# Designing a nanobody against the sulfurtransferase TusE

A tyrosine at the end of a helix, with phenylalanines on either side, marks this site on TusE from Gammaproteobacteria.

Target sequence: MQGIVLTPAHFEILELARSFFFEYGFSPSSRPLSKYISEKKGFEKSRSIYLLSLFPQQPAILIAKIAGLPKPKNCL

Starting nanobody: QVQLQESGGGLEQPGGSLRLSCATSGVTFDIVAMGWYRQAPGKQRELVATFYRLGRTEYADFVEGRFTISRDNAKNTVYLQMNGLRPEDTAVYYCHAKLINLALGEVYDYWGQGTQVTVSS

Backbone model:
Amino acid sequence: MQGIVLTPAHFEILELARSFFFEYGFSPSSRPLSKYISEKKGFEKSRSIYLLSLFPQQPAILIAKIAGLPKPKNCL
Amino acid sequence: QVQLQESGGGLEQPGGSLRLSCATSGVTFDIVAMGWYRQAPGKQRELVATFYRLGRTEYADFVEGRFTISRDNAKNTVYLQMNGLRPEDTAVYYCHAKLINLALGEVYDYWGQGTQVTVSS
Repeated sequence: MQGIVLTPAHFEILELARSFFFEYGFSPSSRPLSKYISEKKGFEKSRSIYLLSLFPQQPAILIAKIAGLPKPKNCL
Repeated sequence: QVQLQESGGGLEQPGGSLRLSCATSGVTFDIVAMGWYRQAPGKQRELVATFYRLGRTEYADFVEGRFTISRDNAKNTVYLQMNGLRPEDTAVYYCHAKLINLALGEVYDYWGQGTQVTVSS
């Protein structure tokens, strides 16, 4: 997890996860996050392969960690 | 069966006060916001105030600092303290709850049956 070089594409996703958190009061797990990204930035950036290219392994967990958010519920 | 039960409406004089309460029951998903909307005859339902899960509040401009939304942490109940009442505040006040199914990312809106607030002219 440490050692990821954060690009503008990373920050875009991190900001969406923070926005989700401040709107709903929960860190998003994978499916709610994908849906939220699709609504805000379009389908292509919501795809799991896109998110994995930016945040390897478990994107929702890594995104929450980097964004300073609580670990998502229902991470399975 | 999510249920929202309003109480505390009634008749008041201009400048008077009322406190509305809304209790929830039957909640199976997570509540992300609760609040109050109002509808006067012949008008669209409009936001009055919302209390978000993290404690942020939002008020319509017409509130002008006269109403305060709050939540009882020990109960799934929100309140609307209404001070400085005006005849134009006359409406049916509806409790609203926004819930999220965190597994699916689906958002649902639930409404109470409404409580009448009448401010004499």

Numbering runs sequentially along each chain, without an antibody scheme. Nothing here is measured in a lab: both structures and outcomes come from computer predictions.

Each step is compared with the working design, the best so far. Substitutions are always in the nanobody, whose binding loops are CDR1 (positions 30 and 32 here), CDR2 (52 to 57) and CDR3 (98 to 107).

## Step 1

What does D30W/L102R/E106D/V107I do? Asp30 and Leu102 rest on target Phe26, Glu106 grazes target Lys35, and Val107 lies against target Tyr24.

Computed binding goes up sharply, and this becomes the working design. Trp30 and Arg102 keep the Phe26 contact, Trp30 adds a hydrogen bond to the Tyr24 backbone, and Ile107 only brushes Tyr24. Asp106 forms a salt bridge with Lys35, as does nanobody Lys98 with target Glu23, while nanobody Val32 and Arg53 leave Phe26. A large ring and paired charges plausibly suit this surface, though no single substitution can be credited.

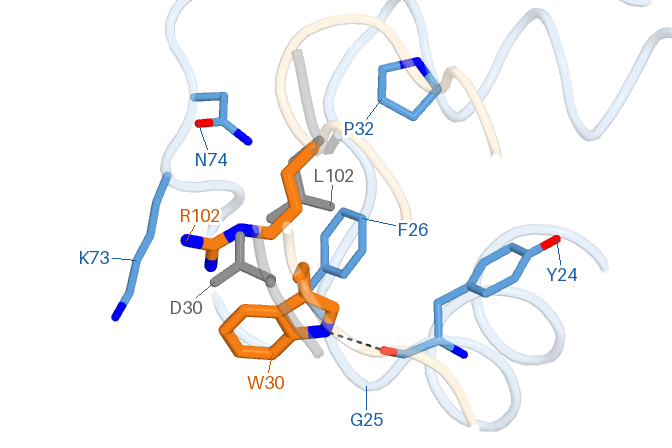
L102R and D30W near target Tyr24 and Phe26, with old side chains gray, new ones orange and target residues blue. Only one of the repeated predictions is pictured each time, with dashes for its possible hydrogen bonds; the discussion ignores those that don't recur across predictions.

## Step 2

How does R102F/G105N fare? Arg102 lies on target Phe26, and Gly105 skims Pro32 and Lys35.

The predicted effect is strongly negative. Phe102 reaches target Phe26, Lys73 and Asn74, and Asn105 hydrogen-bonds to Ser29. But the nanobody shifts, losing the Trp30 hydrogen bond and Lys98 salt bridge, which may outweigh those gains.

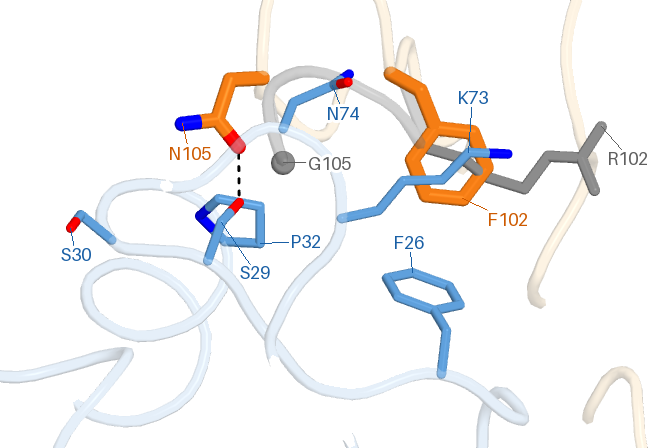
R102F and G105N near target Phe26 and Ser29, with the old binder superimposed on the new pose.

## Step 3

What follows from W30F/L54Y/R102Y/L104I? Trp30 and Arg102 share target Phe26, Leu54 covers Phe21, Phe22 and Gly25, and the Leu104 backbone hydrogen-bonds to Lys35.

Computed binding goes down steeply, and the nanobody cannot be placed reliably. Phenylalanine lacks tryptophan's ring NH, a hydrogen-bond donor, which is one possible cause.

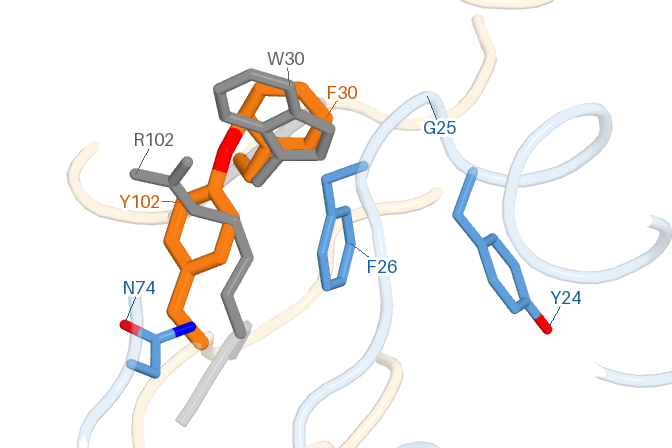
R102Y and W30F near target Tyr24 and Phe26, overlaid on the earlier pose.

## Step 4

What happens with V32S/Y52R? Val32 sits against target Tyr24, and Tyr52 hardly reaches Glu23.

The predicted effect is positive, so both substitutions enter the working design. Ser32 still touches Tyr24, while Arg52 has no lasting partner. Nanobody Arg53 now meets Tyr24, and nanobody Arg56 lies on target Phe22 and hydrogen-bonds to its backbone. The benefit may be indirect, through a better-seated CDR2.

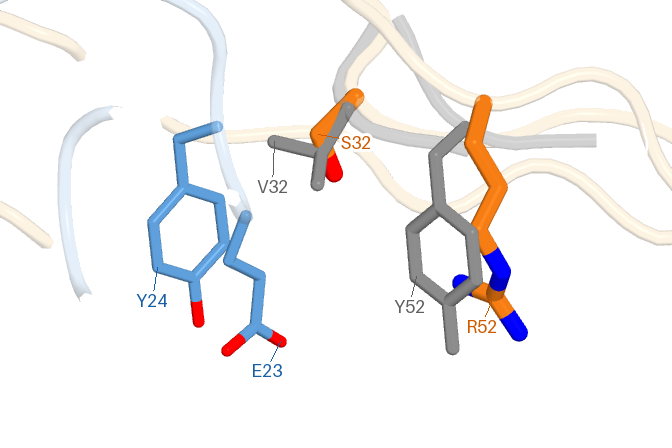
V32S and Y52R beside target Glu23 and Tyr24.

## Step 5

What does R53I/G105Q bring? Arg53 lies along target Tyr24 and Gly25, and Gly105 passes close to Pro32 and Lys35.

Computed binding goes down heavily, with no dependable model of the complex. Isoleucine lacks arginine's reach, and the CDR3 loop may need glycine's flexibility.

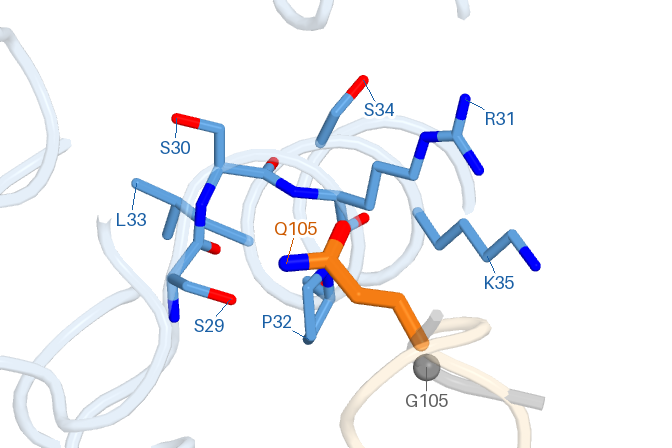
G105Q near target Pro32 and Lys35, overlaid on the earlier pose.

## Step 6

How does W30V/L54W/I100V/R102M turn out? Trp30 and Arg102 contact target Phe26, Leu54 covers Phe21 and Phe22, and Ile100 nestles among Phe20, Tyr24 and Phe26.

The predicted effect is very negative, leaving the placement uncertain. Both valines offer less surface to the target's rings, and tryptophan may crowd position 54.

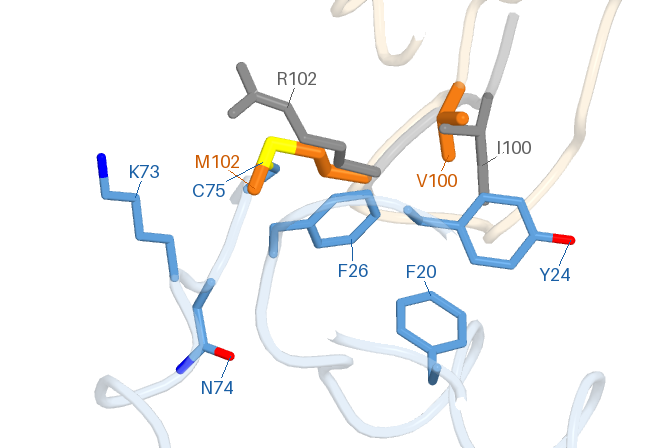
R102M and I100V near target Phe20, Tyr24 and Phe26.

## Step 7

What comes of L54I/T57K/R102L/D106E? Leu54 contacts target Phe21 and Phe22, Thr57 has no regular partner, Arg102 meets Phe26, and Asp106 pairs with Lys35.

Computed binding goes down a long way, and no trustworthy arrangement emerges. Positions 102 and 106 revert to their starting residues, perhaps undoing part of the gain from step 1.

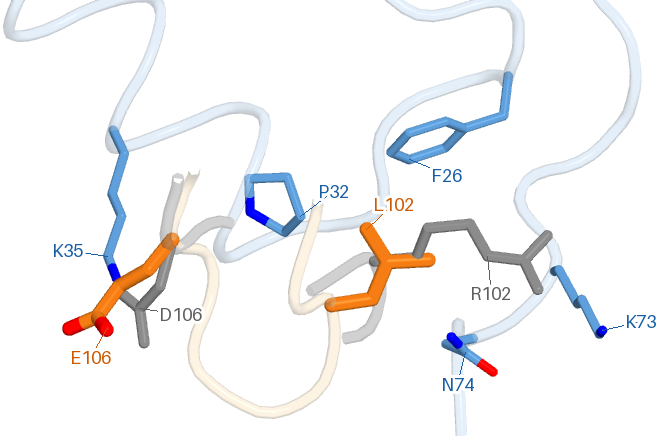
R102L and D106E near target Phe26 and Lys35, overlaid on the earlier pose.

## Step 8

What is the effect of W30G/L104F? Trp30 engages target Phe26 and the Tyr24 backbone, and Leu104 now leans on Arg31.

A large negative effect is predicted. Phe104 keeps the Arg31 contact, but Gly30 has no stable contact with the target, making the missing tryptophan the likelier cause.

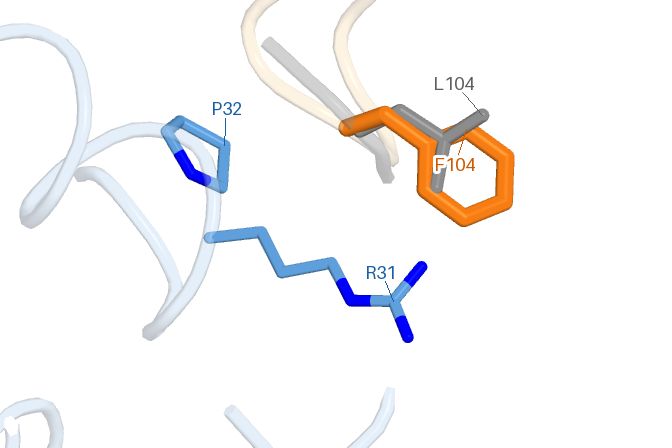
L104F beside target Arg31 and Pro32.

## Step 9

Where does I100N/D106F lead? Ile100 sits among target Phe20, Tyr24 and Phe26, and Asp106 pairs with Lys35.

Computed binding goes down sharply, without a credible docking position. Polar asparagine probably suits the aromatic cluster poorly, and phenylalanine cannot form a salt bridge.

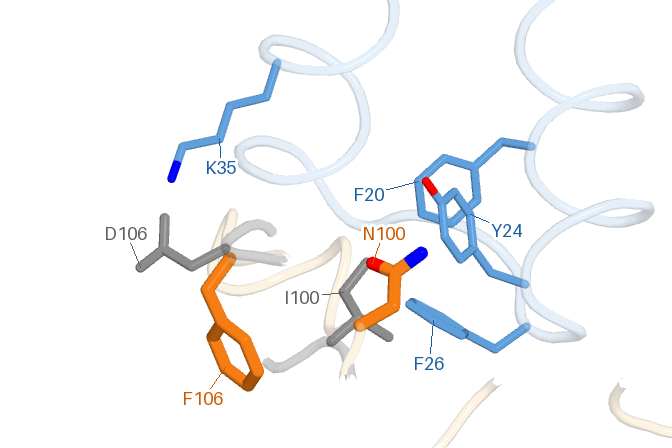
I100N and D106F near target Phe20, Tyr24 and Lys35, overlaid on the earlier pose.

## Step 10

What changes with G105L/I107V? Gly105 grazes target Pro32 and Lys35, and Ile107 rests on Tyr24.

The predicted effect is heavily negative. The nanobody moves, bringing Leu105 onto target Phe26 and Lys73, and Val107 onto Phe20 and Tyr24. New salt bridges form, but Trp30 loses both its partners. A side chain at 105 may not fit the earlier arrangement.

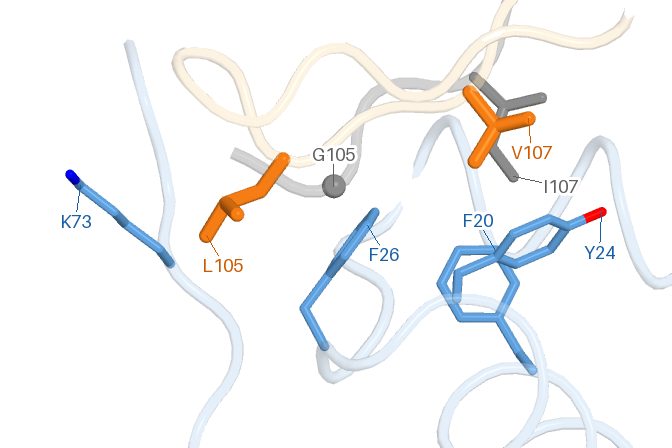
I107V and G105L near target Tyr24 and Phe26, with the old binder superimposed on the new pose.

## Step 11

How does W30A/D106N compare? Trp30 engages target Tyr24 and Phe26, and Asp106 offsets the charge of Lys35.

Computed binding goes down greatly. Ala30 makes no steady contact, and neutral Asn106 only brushes Lys35. Ring packing, a hydrogen bond and a salt bridge vanish together, and each may contribute.

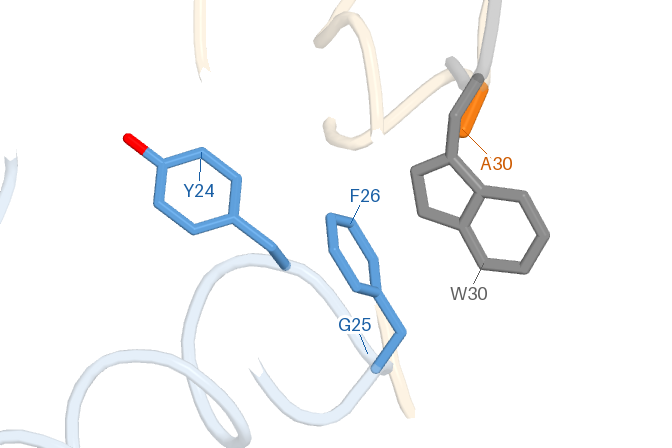
W30A beside target Tyr24, Gly25 and Phe26.

## Step 12

What does L54P/I100S do? Leu54 covers target Phe21, Phe22 and Gly25, while Ile100 contacts Phe20, Tyr24 and Phe26.

The predicted effect is strongly negative, and the binding geometry is unresolved. Both hydrophobic contacts probably suffer, and proline may also distort CDR2.

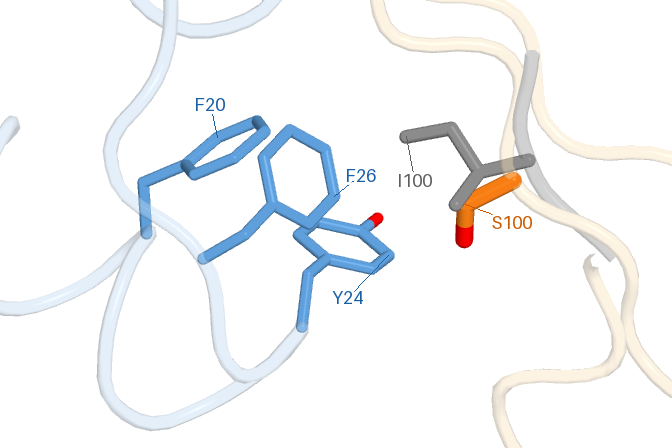
I100S near target Phe20, Tyr24 and Phe26, overlaid on the earlier pose.

## Step 13

What results from R53I/L54I/L104G/I107M? Arg53 and Ile107 touch target Tyr24, Leu54 meets Phe21 and Phe22, and Leu104 meets Arg31.

Computed binding goes down steeply, with no reliable placement. Two isoleucines, branched close to the backbone, may fit poorly around target Gly25, and glycine gives Arg31 no side chain to lean on.

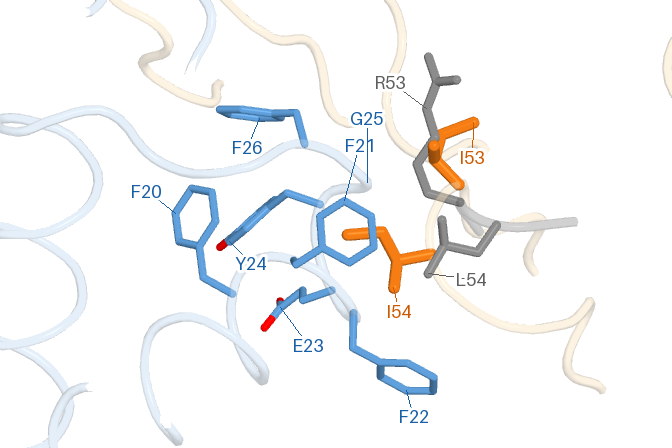
L54I and R53I near target Phe21, Tyr24 and Gly25, overlaid on the earlier pose.

## Step 14

How does R53F/A103M/L104M/I107L perform? Arg53 and Ile107 contact target Tyr24, Leu104 contacts Arg31, and Ala103 skims Ser29, Arg31, Pro32 and Asn74.

A large negative effect is predicted, and the complex is too uncertain to show why. Methionine may be too bulky at 103, where several target residues are close.

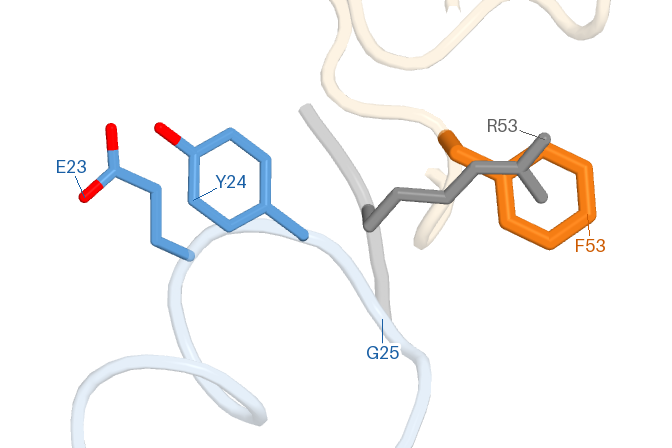
R53F near target Tyr24 and Gly25, overlaid on the earlier pose.

## Step 15

What happens with R102E/A103G? Arg102 lies on target Phe26, near the like charge of Lys73, and Ala103 lightly touches Ser29, Arg31, Pro32 and Asn74.

Computed binding goes down, plainly but not drastically. Glu102 keeps Phe26 and removes the like-charge pairing, yet forms no salt bridge with Lys73. Gly103 has the same light contacts as alanine. The contacts do not explain the drop.

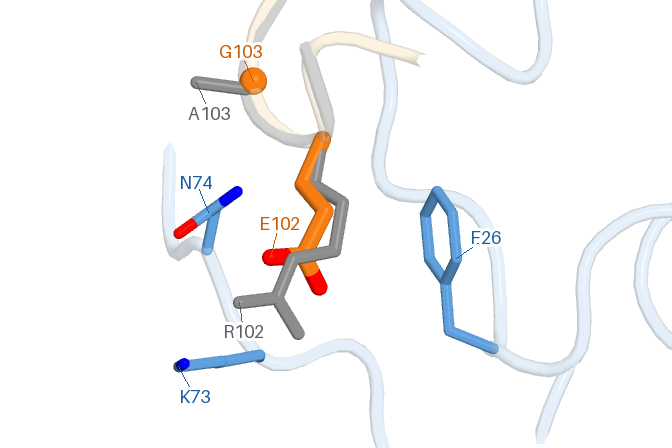
R102E and A103G near target Phe26, Lys73 and Asn74.

## Step 16

What follows from R53Y/K98F/R102V/A103E? Arg53 meets target Tyr24, Lys98 pairs with Glu23, Arg102 lies on Phe26, and Ala103 grazes Arg31 and its neighbors.

The predicted effect is very negative, with no convincing pose. Phenylalanine cannot balance Glu23, one of several possible causes.

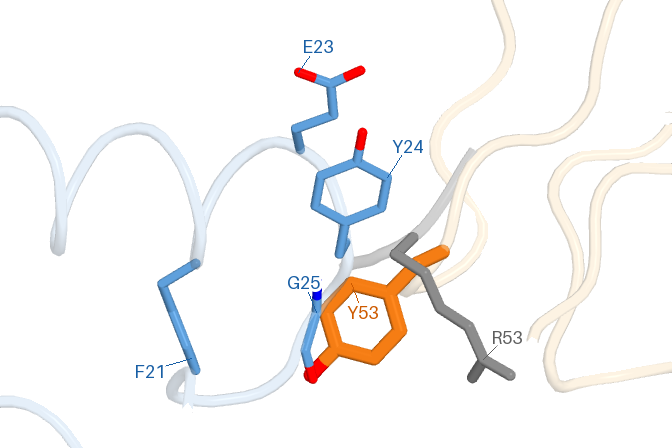
R53Y near target Glu23, Tyr24 and Gly25, overlaid on the earlier pose.

## Step 17

What does I100A/L104Y bring? Ile100 sits against target Phe20, Tyr24 and Phe26, and Leu104 against Arg31.

Computed binding goes down sharply. Ala100 scarcely reaches Tyr24, and the Tyr104 backbone hydrogen-bonds to target Asn74. The nanobody shifts and Trp30 loses its contacts, suggesting that isoleucine's bulk helps hold the arrangement.

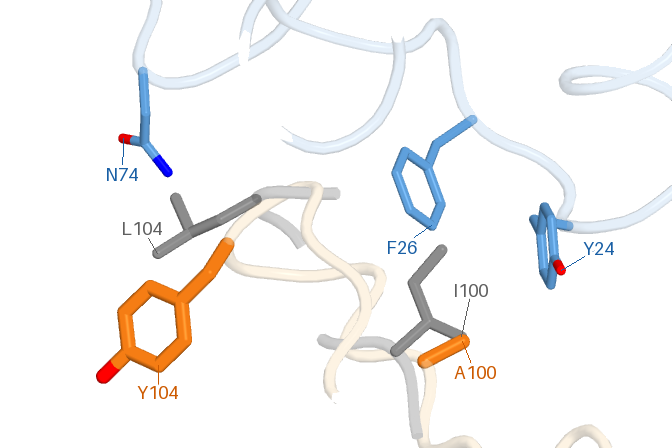
L104Y and I100A near target Tyr24 and Asn74, with the old binder superimposed on the new pose.

## Step 18

How does W30F/L54F/R102Q/D106Y fare? Trp30 and Arg102 share target Phe26, Leu54 covers Phe21 and Phe22, and Asp106 pairs with Lys35.

The predicted effect is heavily negative, and the nanobody's position is unclear. The new rings probably cannot make up for losing tryptophan's hydrogen bond and aspartate's charge.

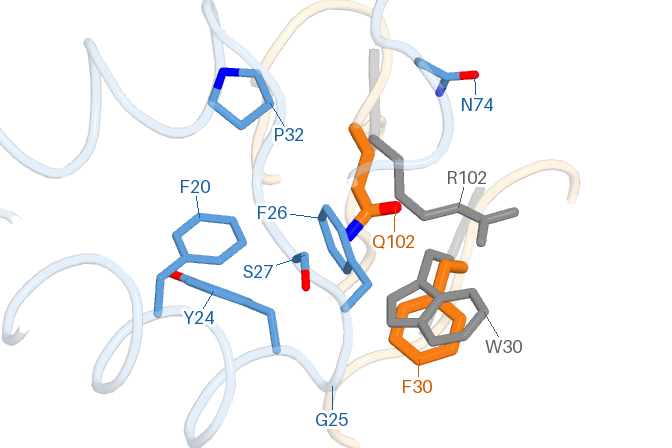
R102Q and W30F near target Tyr24 and Phe26, overlaid on the earlier pose.

## Step 19

What comes of R53F/L54I/A103V/L104V? Arg53 and Leu54 flank target Gly25, Ala103 skims Arg31 and Pro32, and Leu104 leans on Arg31.

Computed binding goes down a long way, without a dependable pose. Three new side chains branch close to the backbone and may constrain the loops, though the cause is not isolated.

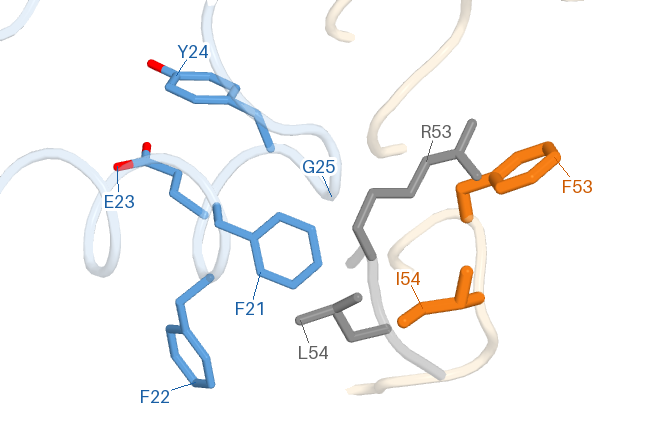
L54I and R53F near target Phe21, Tyr24 and Gly25, overlaid on the earlier pose.

## What this target wants from a binder

The best design comes from step 4 and carries D30W/V32S/Y52R/L102R/E106D/V107I. Its predicted binding is far better than the starting nanobody's, with moderate confidence in the modelled interface.

Final nanobody: QVQLQESGGGLEQPGGSLRLSCATSGVTFWISAMGWYRQAPGKQRELVATFRRLGRTEYADFVEGRFTISRDNAKNTVYLQMNGLRPEDTAVYYCHAKLINRALGDIYDYWGQGTQVTVSS

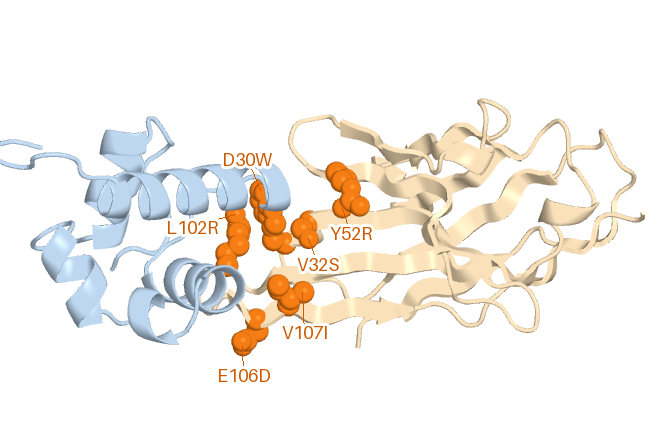
The whole final complex, with the target pale blue, the nanobody pale orange and side chains that differ from the start as orange spheres.

The predictions favor covering the target's aromatic stretch from Phe20 to Phe26. On the nanobody, that means tryptophan at 30 for packing and a backbone hydrogen bond, and medium-sized aliphatic side chains at Leu54, Ile100 and Ile107. Small Ser32 fits beside target Tyr24, while the long side chains of Arg53, Arg56 and Arg102 lie along the target's rings.

Around this core, the predictions favor opposite charges, nanobody Lys98 for target Glu23 and nanobody Asp106 for target Lys35, with nanobody Leu104 against target Arg31.

They disfavor shrinking nanobody positions 30 or 100, removing either salt bridge, enlarging Ala103 or Gly105, and accepting new contacts that displace Trp30. Because the substitutions always come in groups, each preference remains an inference.